# Fitting a Helical Minibinder to a TfoX Domain

A surface that mixes oily side chains with positive charges poses a double problem: a partner must shield the former from water without leaving the latter short of polar company. This site on a TfoX N-terminal domain-containing protein from Planctomycetota is such a surface, with aromatic rings and methionines set among lysines and arginines. The partner is a helical minibinder of 89 residues.

Target sequence: MAYNEEISSRIFRLLRRRKGLSGKKMFGGFAYLLHGNLCCGVRDDYLILRVGPDAYQQFLQSPHTREFAPAGRVMRGWVVVEQEGFEGEDDLQRLITQAVDFTLSLPPKDAA

Starting binder: SLEKRLEGLSPEEKRRVLLEHIRETLFYILLDLQMIVDDLDPIKMELEKIGSPRAKEQYARISSIRSRVLALIKIVEEMNEEVEELLKQ

Predicted structure:
């Protein structure tokens, strides 16, 4: 149970009006899902984003952005953004929008 | 390495490091399983468009795989709940 709840709240404020939004604690952090598909989350003070394979390399070139590699295994299509990369709300909004756009391209997994 | 991280730790510290490593491994496994489900759905749609008797047979096979992967996801989530409980001790 190790995640910054203020970061989670900032993400929620950006997502609160989206249909299919849900959230749950998982793997030591908090994750947001859209229509049953994992979209983004927070662990400690960093952001985890699913940006997909097409945008992946471009995102890795961004400042304060790195590979997401749980247990040392790189998850292509997923990035970590350190807090410096989303200090501003405009930066957070741009990052979350990219993850939302990818996630909404996936078939829904809920019965909605 | 995991073995190096354990050197010199108390039994309680070793237990925490091992449990955290298991949690990280389960997270990787869960995300892989989710991406497999995502890859199966377009195949089902393409087979439905083809619609031949053999394509319908393959549609049923892909649907069976998808259901089994979803069941594995539930098991991994349940395992993670147990790991989280163990970390509280």
């Amino acid at each position: 149970m190790a995640y910054n709840e203020e970061i989670s709240s900032r993400i929620f404020r950006l997502l609160r009006r989206r249909k299919g939004l849900s959230g749950k604690k998982m793997f030591g952090g908090f994750a947001y899902l859209l229509h049953g598909n994992l979209c983004c989350g927070v662990r400690d003070d960093y952001l985890i984003l699913r940006v997909g394979p097409d945008a992946y390399q471009q995102f890795l070139q961004s400042p304060h952005t790195r590979e997401f590699a749980p247990a040392g295994r790189v998850m292509r299509g997923w990035v970590v953004v350190e807090q410096e990369g989303f200090e501003g709300e405009d930066d957070l909004q741009r990052l979350i929008t990219q993850a939302v756009d990818f996630t909404l391209s996936l078939p829904p997994k809920d019965a909605a | 390495s995991l073995e190096k991280r354990l050197e010199g730790l108390s039994p309680e510290e070793k237990r925490r490091v091992l449990l955290e490593h298991i949690r990280e491994t389960l997270f990787y496994i869960l995300l892989d399983l989710q991406m497999i489900v995502d890859d199966l759905d377009p195949i089902k749609m393409e087979l439905e468009k083809i619609g031949s008797p053999r394509a319908k047979e393959q549609y049923a096979r892909i649907s069976s795989i998808r259901s089994r992967v979803l069941a594995l996801i539930k098991i991994v989530e349940e395992m993670n709940e147990e790991v989280e409980e163990l970390l509280k001790q």

All structures and binding outcomes here are computed predictions, untested by experiment. Each trial modifies the parent, the best design so far, and is compared with it.

## Trial 1. Positions 23, 41 and 66

Binder arginine 23 changes to valine, aspartate 41 to leucine and arginine 66 to glutamine. Arg23 rests on target Phe27, near target Arg43; Asp41 touches target Pro107; Arg66 grazes target Lys109.

The combination is predicted to weaken binding greatly and is dropped. No reliable bound arrangement emerges, and the three effects cannot be separated.

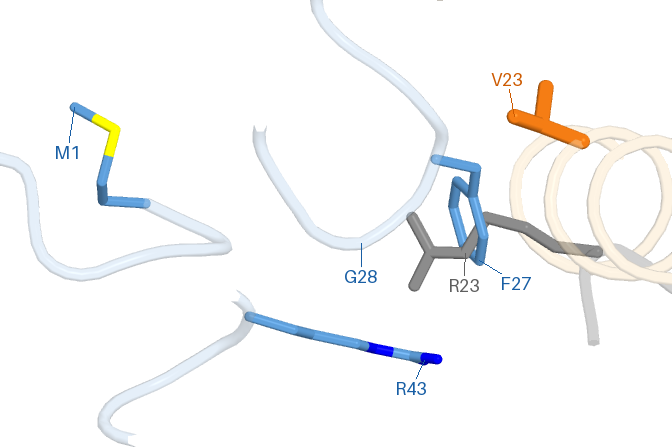
Arginine 23 to valine, with the old side chain gray, the new one orange and target Met1, Phe27, Gly28 and Arg43 blue. Throughout, dashed lines are the polar contacts of just the one model drawn; the text follows the consensus of the predictions, so the two can differ.

## Trial 2. Position 24

The substitution is glutamate 24 to phenylalanine. The binder's glutamate forms a salt bridge with target Arg43 and touches target Ala71.

Predicted binding weakens sharply, so glutamate stays. The variant's placement is uncertain, plausibly because a phenyl ring cannot replace the arginine's charge partner.

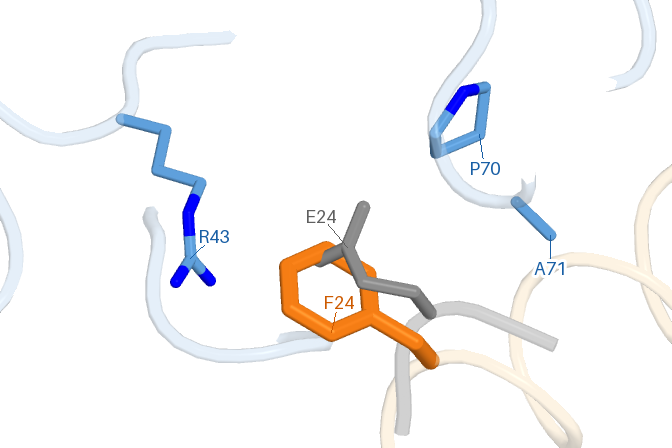
Glutamate 24 to phenylalanine, beside target Arg43, Pro70 and Ala71.

## Trial 3. Position 23

Binder arginine 23, lying against target Phe27 and near the like charge of target Arg43, changes to glutamine.

This is predicted to weaken binding severely, leaving no dependable docking geometry. Arginine is retained; its packing may be worth more than any repulsion costs.

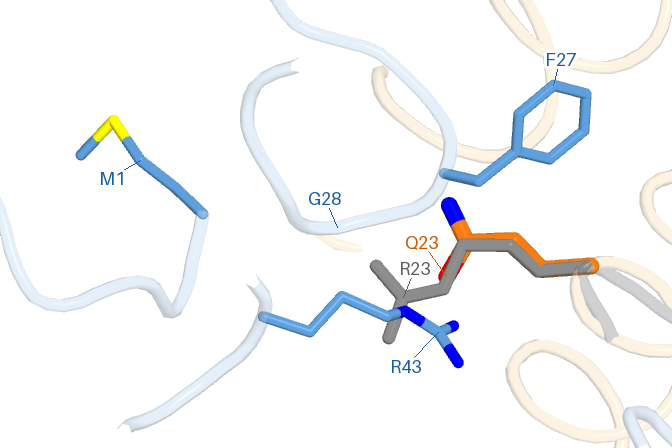
Arginine 23 to glutamine, overlaid on the parent's pose, near target Phe27 and Arg43.

## Trial 4. Positions 27, 31 and 41

Binder phenylalanine 27 changes to valine, leucine 31 to isoleucine and aspartate 41 to isoleucine. The phenylalanine contacts target Phe27, Arg43 and Phe68; the leucine, target Phe68, Met75 and Trp78; the aspartate, target Pro107.

The set is predicted to weaken binding, and the parent stands. The complex is too uncertain to interpret, though three β-branched residues may strain the second helix.

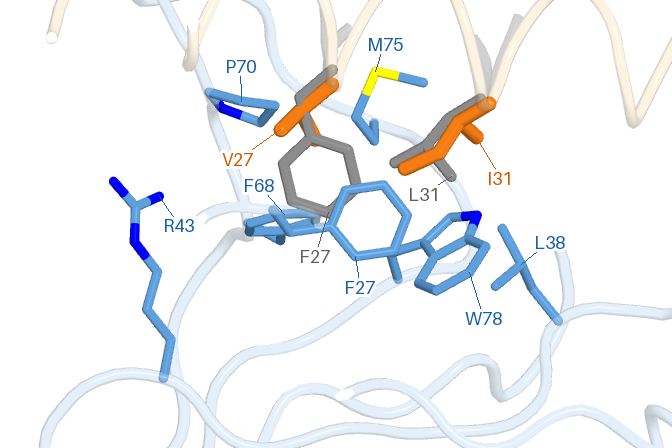
Leucine 31 to isoleucine and phenylalanine 27 to valine, among target Phe27, Phe68, Met75 and Trp78.

## Trial 5. Positions 34, 77 and 80

Binder glutamine 34 changes to tyrosine, glutamate 77 to aspartate and asparagine 80 to phenylalanine. Gln34 brushes target Leu38 and Lys109, Glu77 pairs with target Lys24, and Asn80 meets target Phe27.

Much weaker binding is predicted, and none is kept. Without a trustworthy bound structure, the cause remains open.

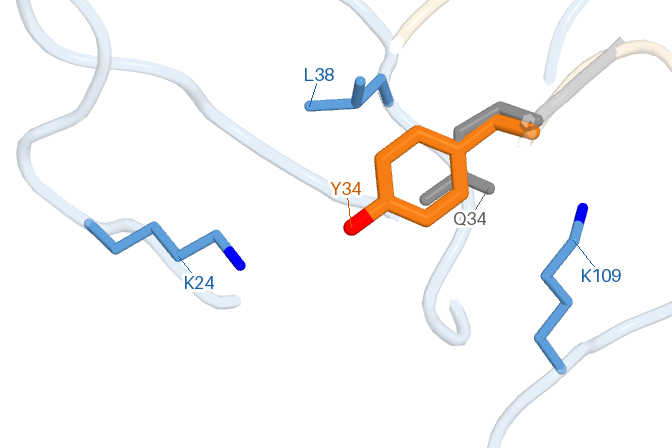
Glutamine 34 to tyrosine, overlaid on the parent's pose, with target Lys24, Leu38 and Lys109.

## Trial 6. Position 27

Binder phenylalanine 27 to valine now comes alone, removing the ring that meets target Phe27, Arg43 and Phe68.

Predicted binding is essentially unchanged, and the parent remains. Valine touches target Phe27, Phe68 and Pro70, while binder Leu30 reaches target Met26. The ring appears dispensable, so the loss in trial 4 probably involves the isoleucines.

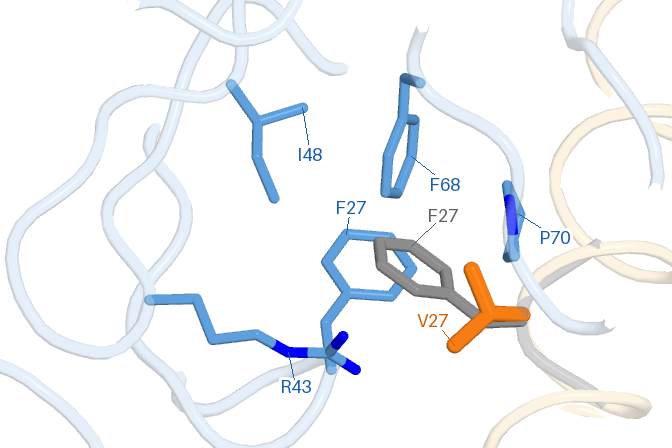
Phenylalanine 27 to valine, facing target Phe27, Arg43, Phe68 and Pro70.

## Trial 7. Position 77

Changing glutamate 77 to aspartate shortens the binder side chain that forms a salt bridge with target Lys24.

The substitution is predicted to weaken binding greatly and is discarded. No convincing complex results, suggesting that negative charge alone is insufficient here.

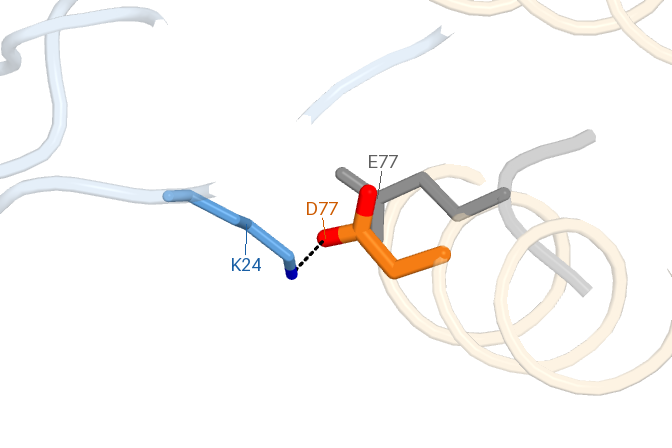
Glutamate 77 to aspartate, opposite target Lys24.

## Trial 8. Position 30

Binder leucine 30, which leans on target Phe27, changes to tyrosine.

This is predicted to strengthen binding greatly, and the variant becomes the parent. Tyr30 spans target Met26, Phe27 and Leu38, probably covering this nonpolar patch more fully. Elsewhere, binder Leu26 meets target Phe27 and binder Asp32 pairs with target Arg73, while binder Tyr28 shifts from target Arg73 and Met75 to Ala71.

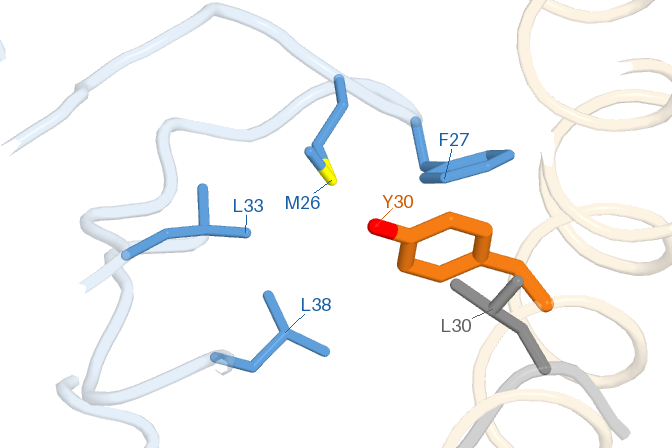
Leucine 30 to tyrosine, with target Met26, Phe27, Leu33 and Leu38.

## Trial 9. Position 38

Binder aspartate 38 changes to asparagine, neutralizing the salt-bridge partner of target Arg50 and Lys109.

Predicted binding holds about level, so aspartate stays. Asn38 hydrogen-bonds to target Asn37 and Arg50 and touches target Leu106, while binder Met35 loses its packing. The hydrogen bonds may compensate for the missing ion pairs.

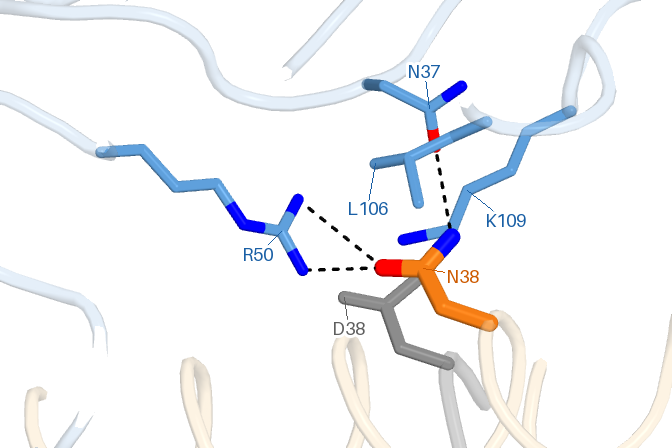
Aspartate 38 to asparagine, amid target Asn37, Arg50, Leu106 and Lys109.

## Trial 10. Position 30

Changing tyrosine 30 to phenylalanine removes the hydroxyl from the binder ring covering target Met26, Phe27 and Leu38.

Binding is predicted to weaken sharply, and tyrosine is kept. Phenylalanine has the same neighbors, although binder Gln34 loses a backbone hydrogen bond to target Lys109 and binder Met35 leaves target Arg50 and Trp78. The hydroxyl seems important, but the local contacts do not show why.

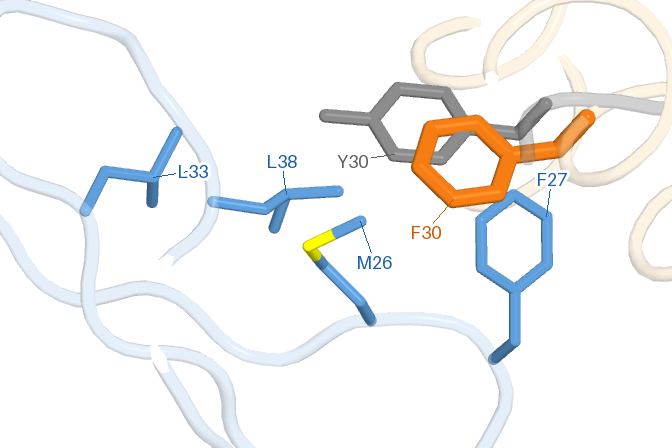
Tyrosine 30 to phenylalanine, beside target Met26, Phe27 and Leu38.

## Trial 11. Position 34

Binder glutamine 34 changes to glycine. In this parent, the glutamine touches target Leu38 and hydrogen-bonds to target Lys109.

The substitution is predicted to strengthen binding and is carried forward. Glycine scarcely contacts that lysine, but binder Glu24 gains target Ala71 and binder Phe27 gains target Ile48, while binder Leu26 and Met35 lose contacts. Removing bulk may let the helix settle differently.

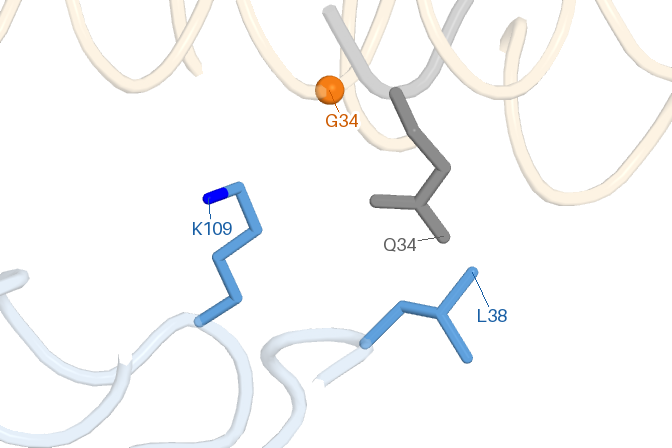
Glutamine 34 to glycine, near target Leu38 and Lys109.

## Trial 12. Position 24

Binder glutamate 24, paired with target Arg43 and resting on target Pro70 and Ala71, changes to aspartate.

Little change in binding is predicted, and the parent stands. Aspartate preserves all these contacts, so either acid apparently has enough reach.

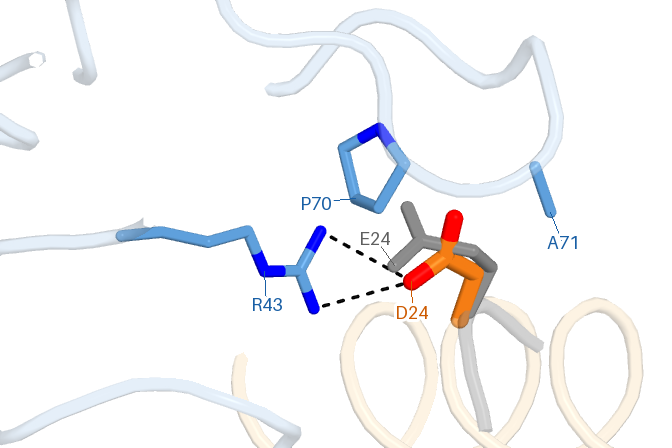
Glutamate 24 to aspartate, with target Arg43, Pro70 and Ala71.

## Trial 13. Position 38

Binder aspartate 38 changes to histidine. The aspartate bridges target Arg50 and Lys109 and touches target Leu106.

Predicted binding weakens greatly, and histidine is set aside. It keeps only the leucine contact, and binder Phe27 loses target Ile48. Unlike asparagine, it supplies no replacement hydrogen bonds, which may explain the difference.

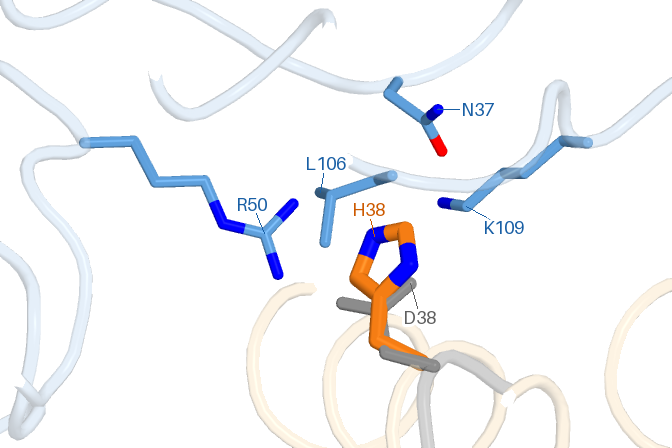
Aspartate 38 to histidine, among target Arg50, Leu106 and Lys109.

## Trial 14. Positions 24, 32 and 70

Binder glutamate 24 changes to aspartate, aspartate 32 to glutamine and leucine 70 to methionine. The original acids pair with target Arg43 and Arg73, respectively; the leucine lies against target Lys109.

Together they are predicted to strengthen binding, and all three enter the parent. Asp24 keeps its salt bridge, Gln32 trades its ion pair for packing against target Met75, and Met70 still meets the lysine. Since Asp24 alone is neutral, the gain probably involves the other substitutions, neither of which is isolated.

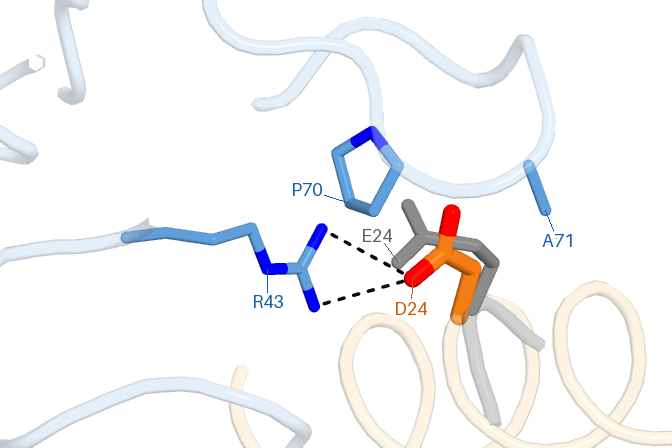
Glutamate 24 to aspartate, facing target Arg43, Pro70 and Ala71.

## Trial 15. Positions 24, 28 and 31

Binder aspartate 24 changes to leucine, tyrosine 28 to phenylalanine and leucine 31 to glutamine. Asp24 pairs with target Arg43; Tyr28 covers target Pro70, Arg73 and Met75; Leu31 meets target Phe68, Met75 and Trp78.

The trio is predicted to weaken binding severely and is dropped. Leu24 lacks the salt bridge, Phe28 loses target Pro70, and Gln31 loses target Phe68. Both the lost charge pair and an amide among nonpolar groups could contribute.

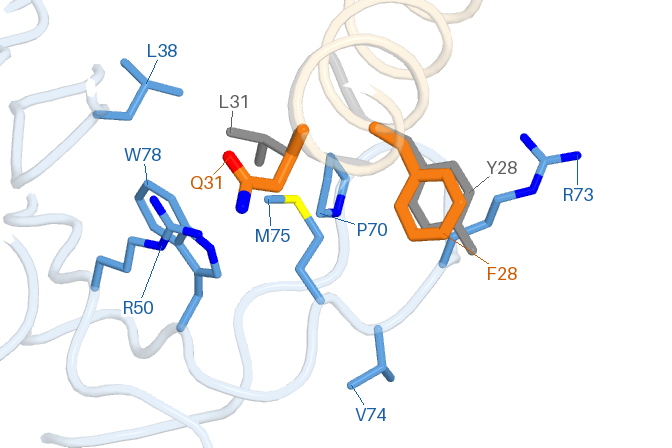
Leucine 31 to glutamine and tyrosine 28 to phenylalanine, near target Pro70, Arg73, Met75 and Trp78.

## Trial 16. Position 77

Binder glutamate 77, the charge partner of target Lys24, changes to glutamine.

Predicted binding is about the same, and glutamate remains. Gln77 only skims target Lys24 and Met26, so the salt bridge seems optional. Given aspartate's result in an earlier parent, length may matter more than charge.

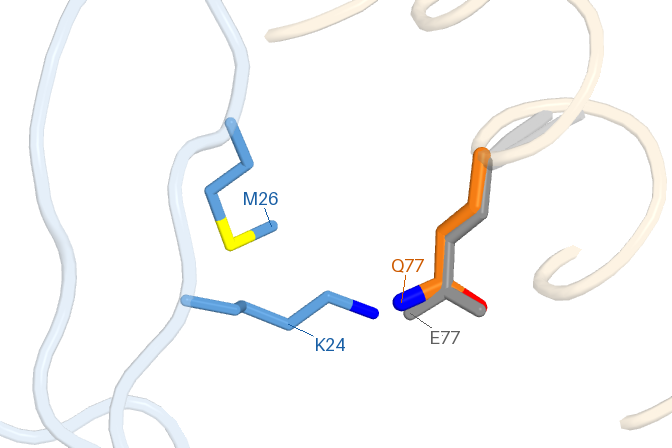
Glutamate 77 to glutamine, beside target Lys24 and Met26.

## Trial 17. Position 80

Binder asparagine 80 changes to threonine. The asparagine lies against target Phe27 and hydrogen-bonds to its backbone.

This is predicted to weaken binding, so asparagine stays. Threonine preserves the packing but loses the hydrogen bond, a likely cost despite a new contact between binder His21 and target Ala71.

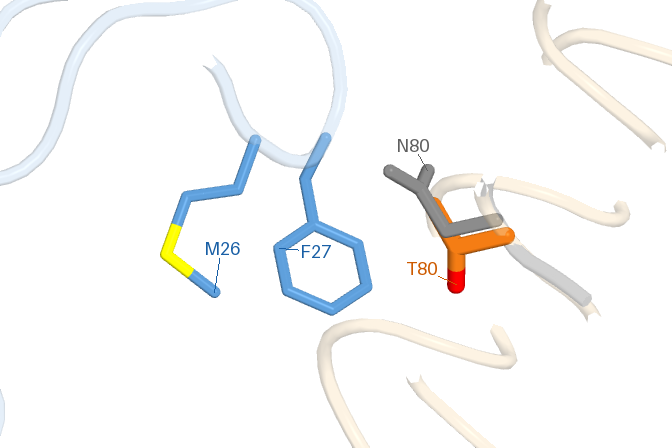
Asparagine 80 to threonine, with target Met26 and Phe27.

## Trial 18. Positions 38, 41 and 77

Binder aspartates 38 and 41 both change to tryptophan, and glutamate 77 to aspartate. Asp38 bridges target Arg50 and Lys109, Asp41 touches target Pro107, and Glu77 pairs with target Lys24.

A large weakening of binding is predicted, and the parent is retained. Trp38 meets target Leu106, both tryptophans touch target Pro107, and Asp77 keeps its salt bridge. Binder Arg66 loses its hydrogen bond to the backbone of target Pro108. Lost polar pairing at position 38 may contribute, as may the shorter residue at 77.

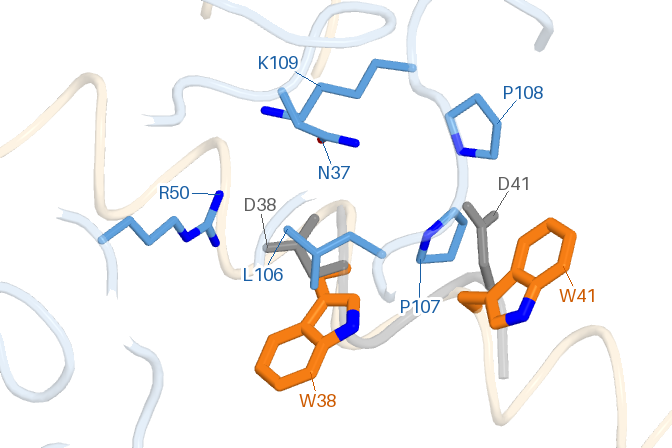
Aspartates 38 and 41 to tryptophan, near target Arg50, Leu106, Pro107 and Lys109.

## What this target wants from a binder

The best design is that of trial 14, carrying Asp24, Tyr30, Gln32, Gly34 and Met70. Its interface is modelled with confidence, and its predicted binding is much stronger than the starting design's.

Final binder: SLEKRLEGLSPEEKRRVLLEHIRDTLFYIYLQLGMIVDDLDPIKMELEKIGSPRAKEQYARISSIRSRVMALIKIVEEMNEEVEELLKQ

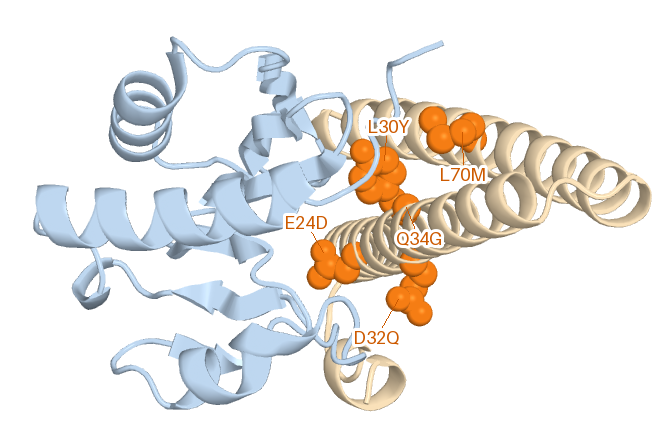
The final complex, with the target pale blue, the binder pale orange and side chains that differ from the start as orange spheres.

The predictions favor a nonpolar center on the binder's second helix: tyrosine at 30 against target Met26 and Phe27, phenylalanine or valine at 27, and probably leucine at 31 against target Phe68, Met75 and Trp78. Glycine is preferred to glutamine at 34, while Gln32 and Met70 are supported only in combination.

Around this center, they favor arginine at 23, either acid at 24 facing target Arg43, and aspartate or asparagine at 38 facing target Arg50. On the third helix, they prefer glutamate or glutamine at 77 and an asparagine at 80 that can hydrogen-bond to the target backbone.

They disfavor glutamine at 23, phenylalanine at 24, histidine at 38 and threonine at 80. Even seemingly conservative substitutions, tyrosine 30 to phenylalanine and glutamate 77 to aspartate, carry large predicted costs.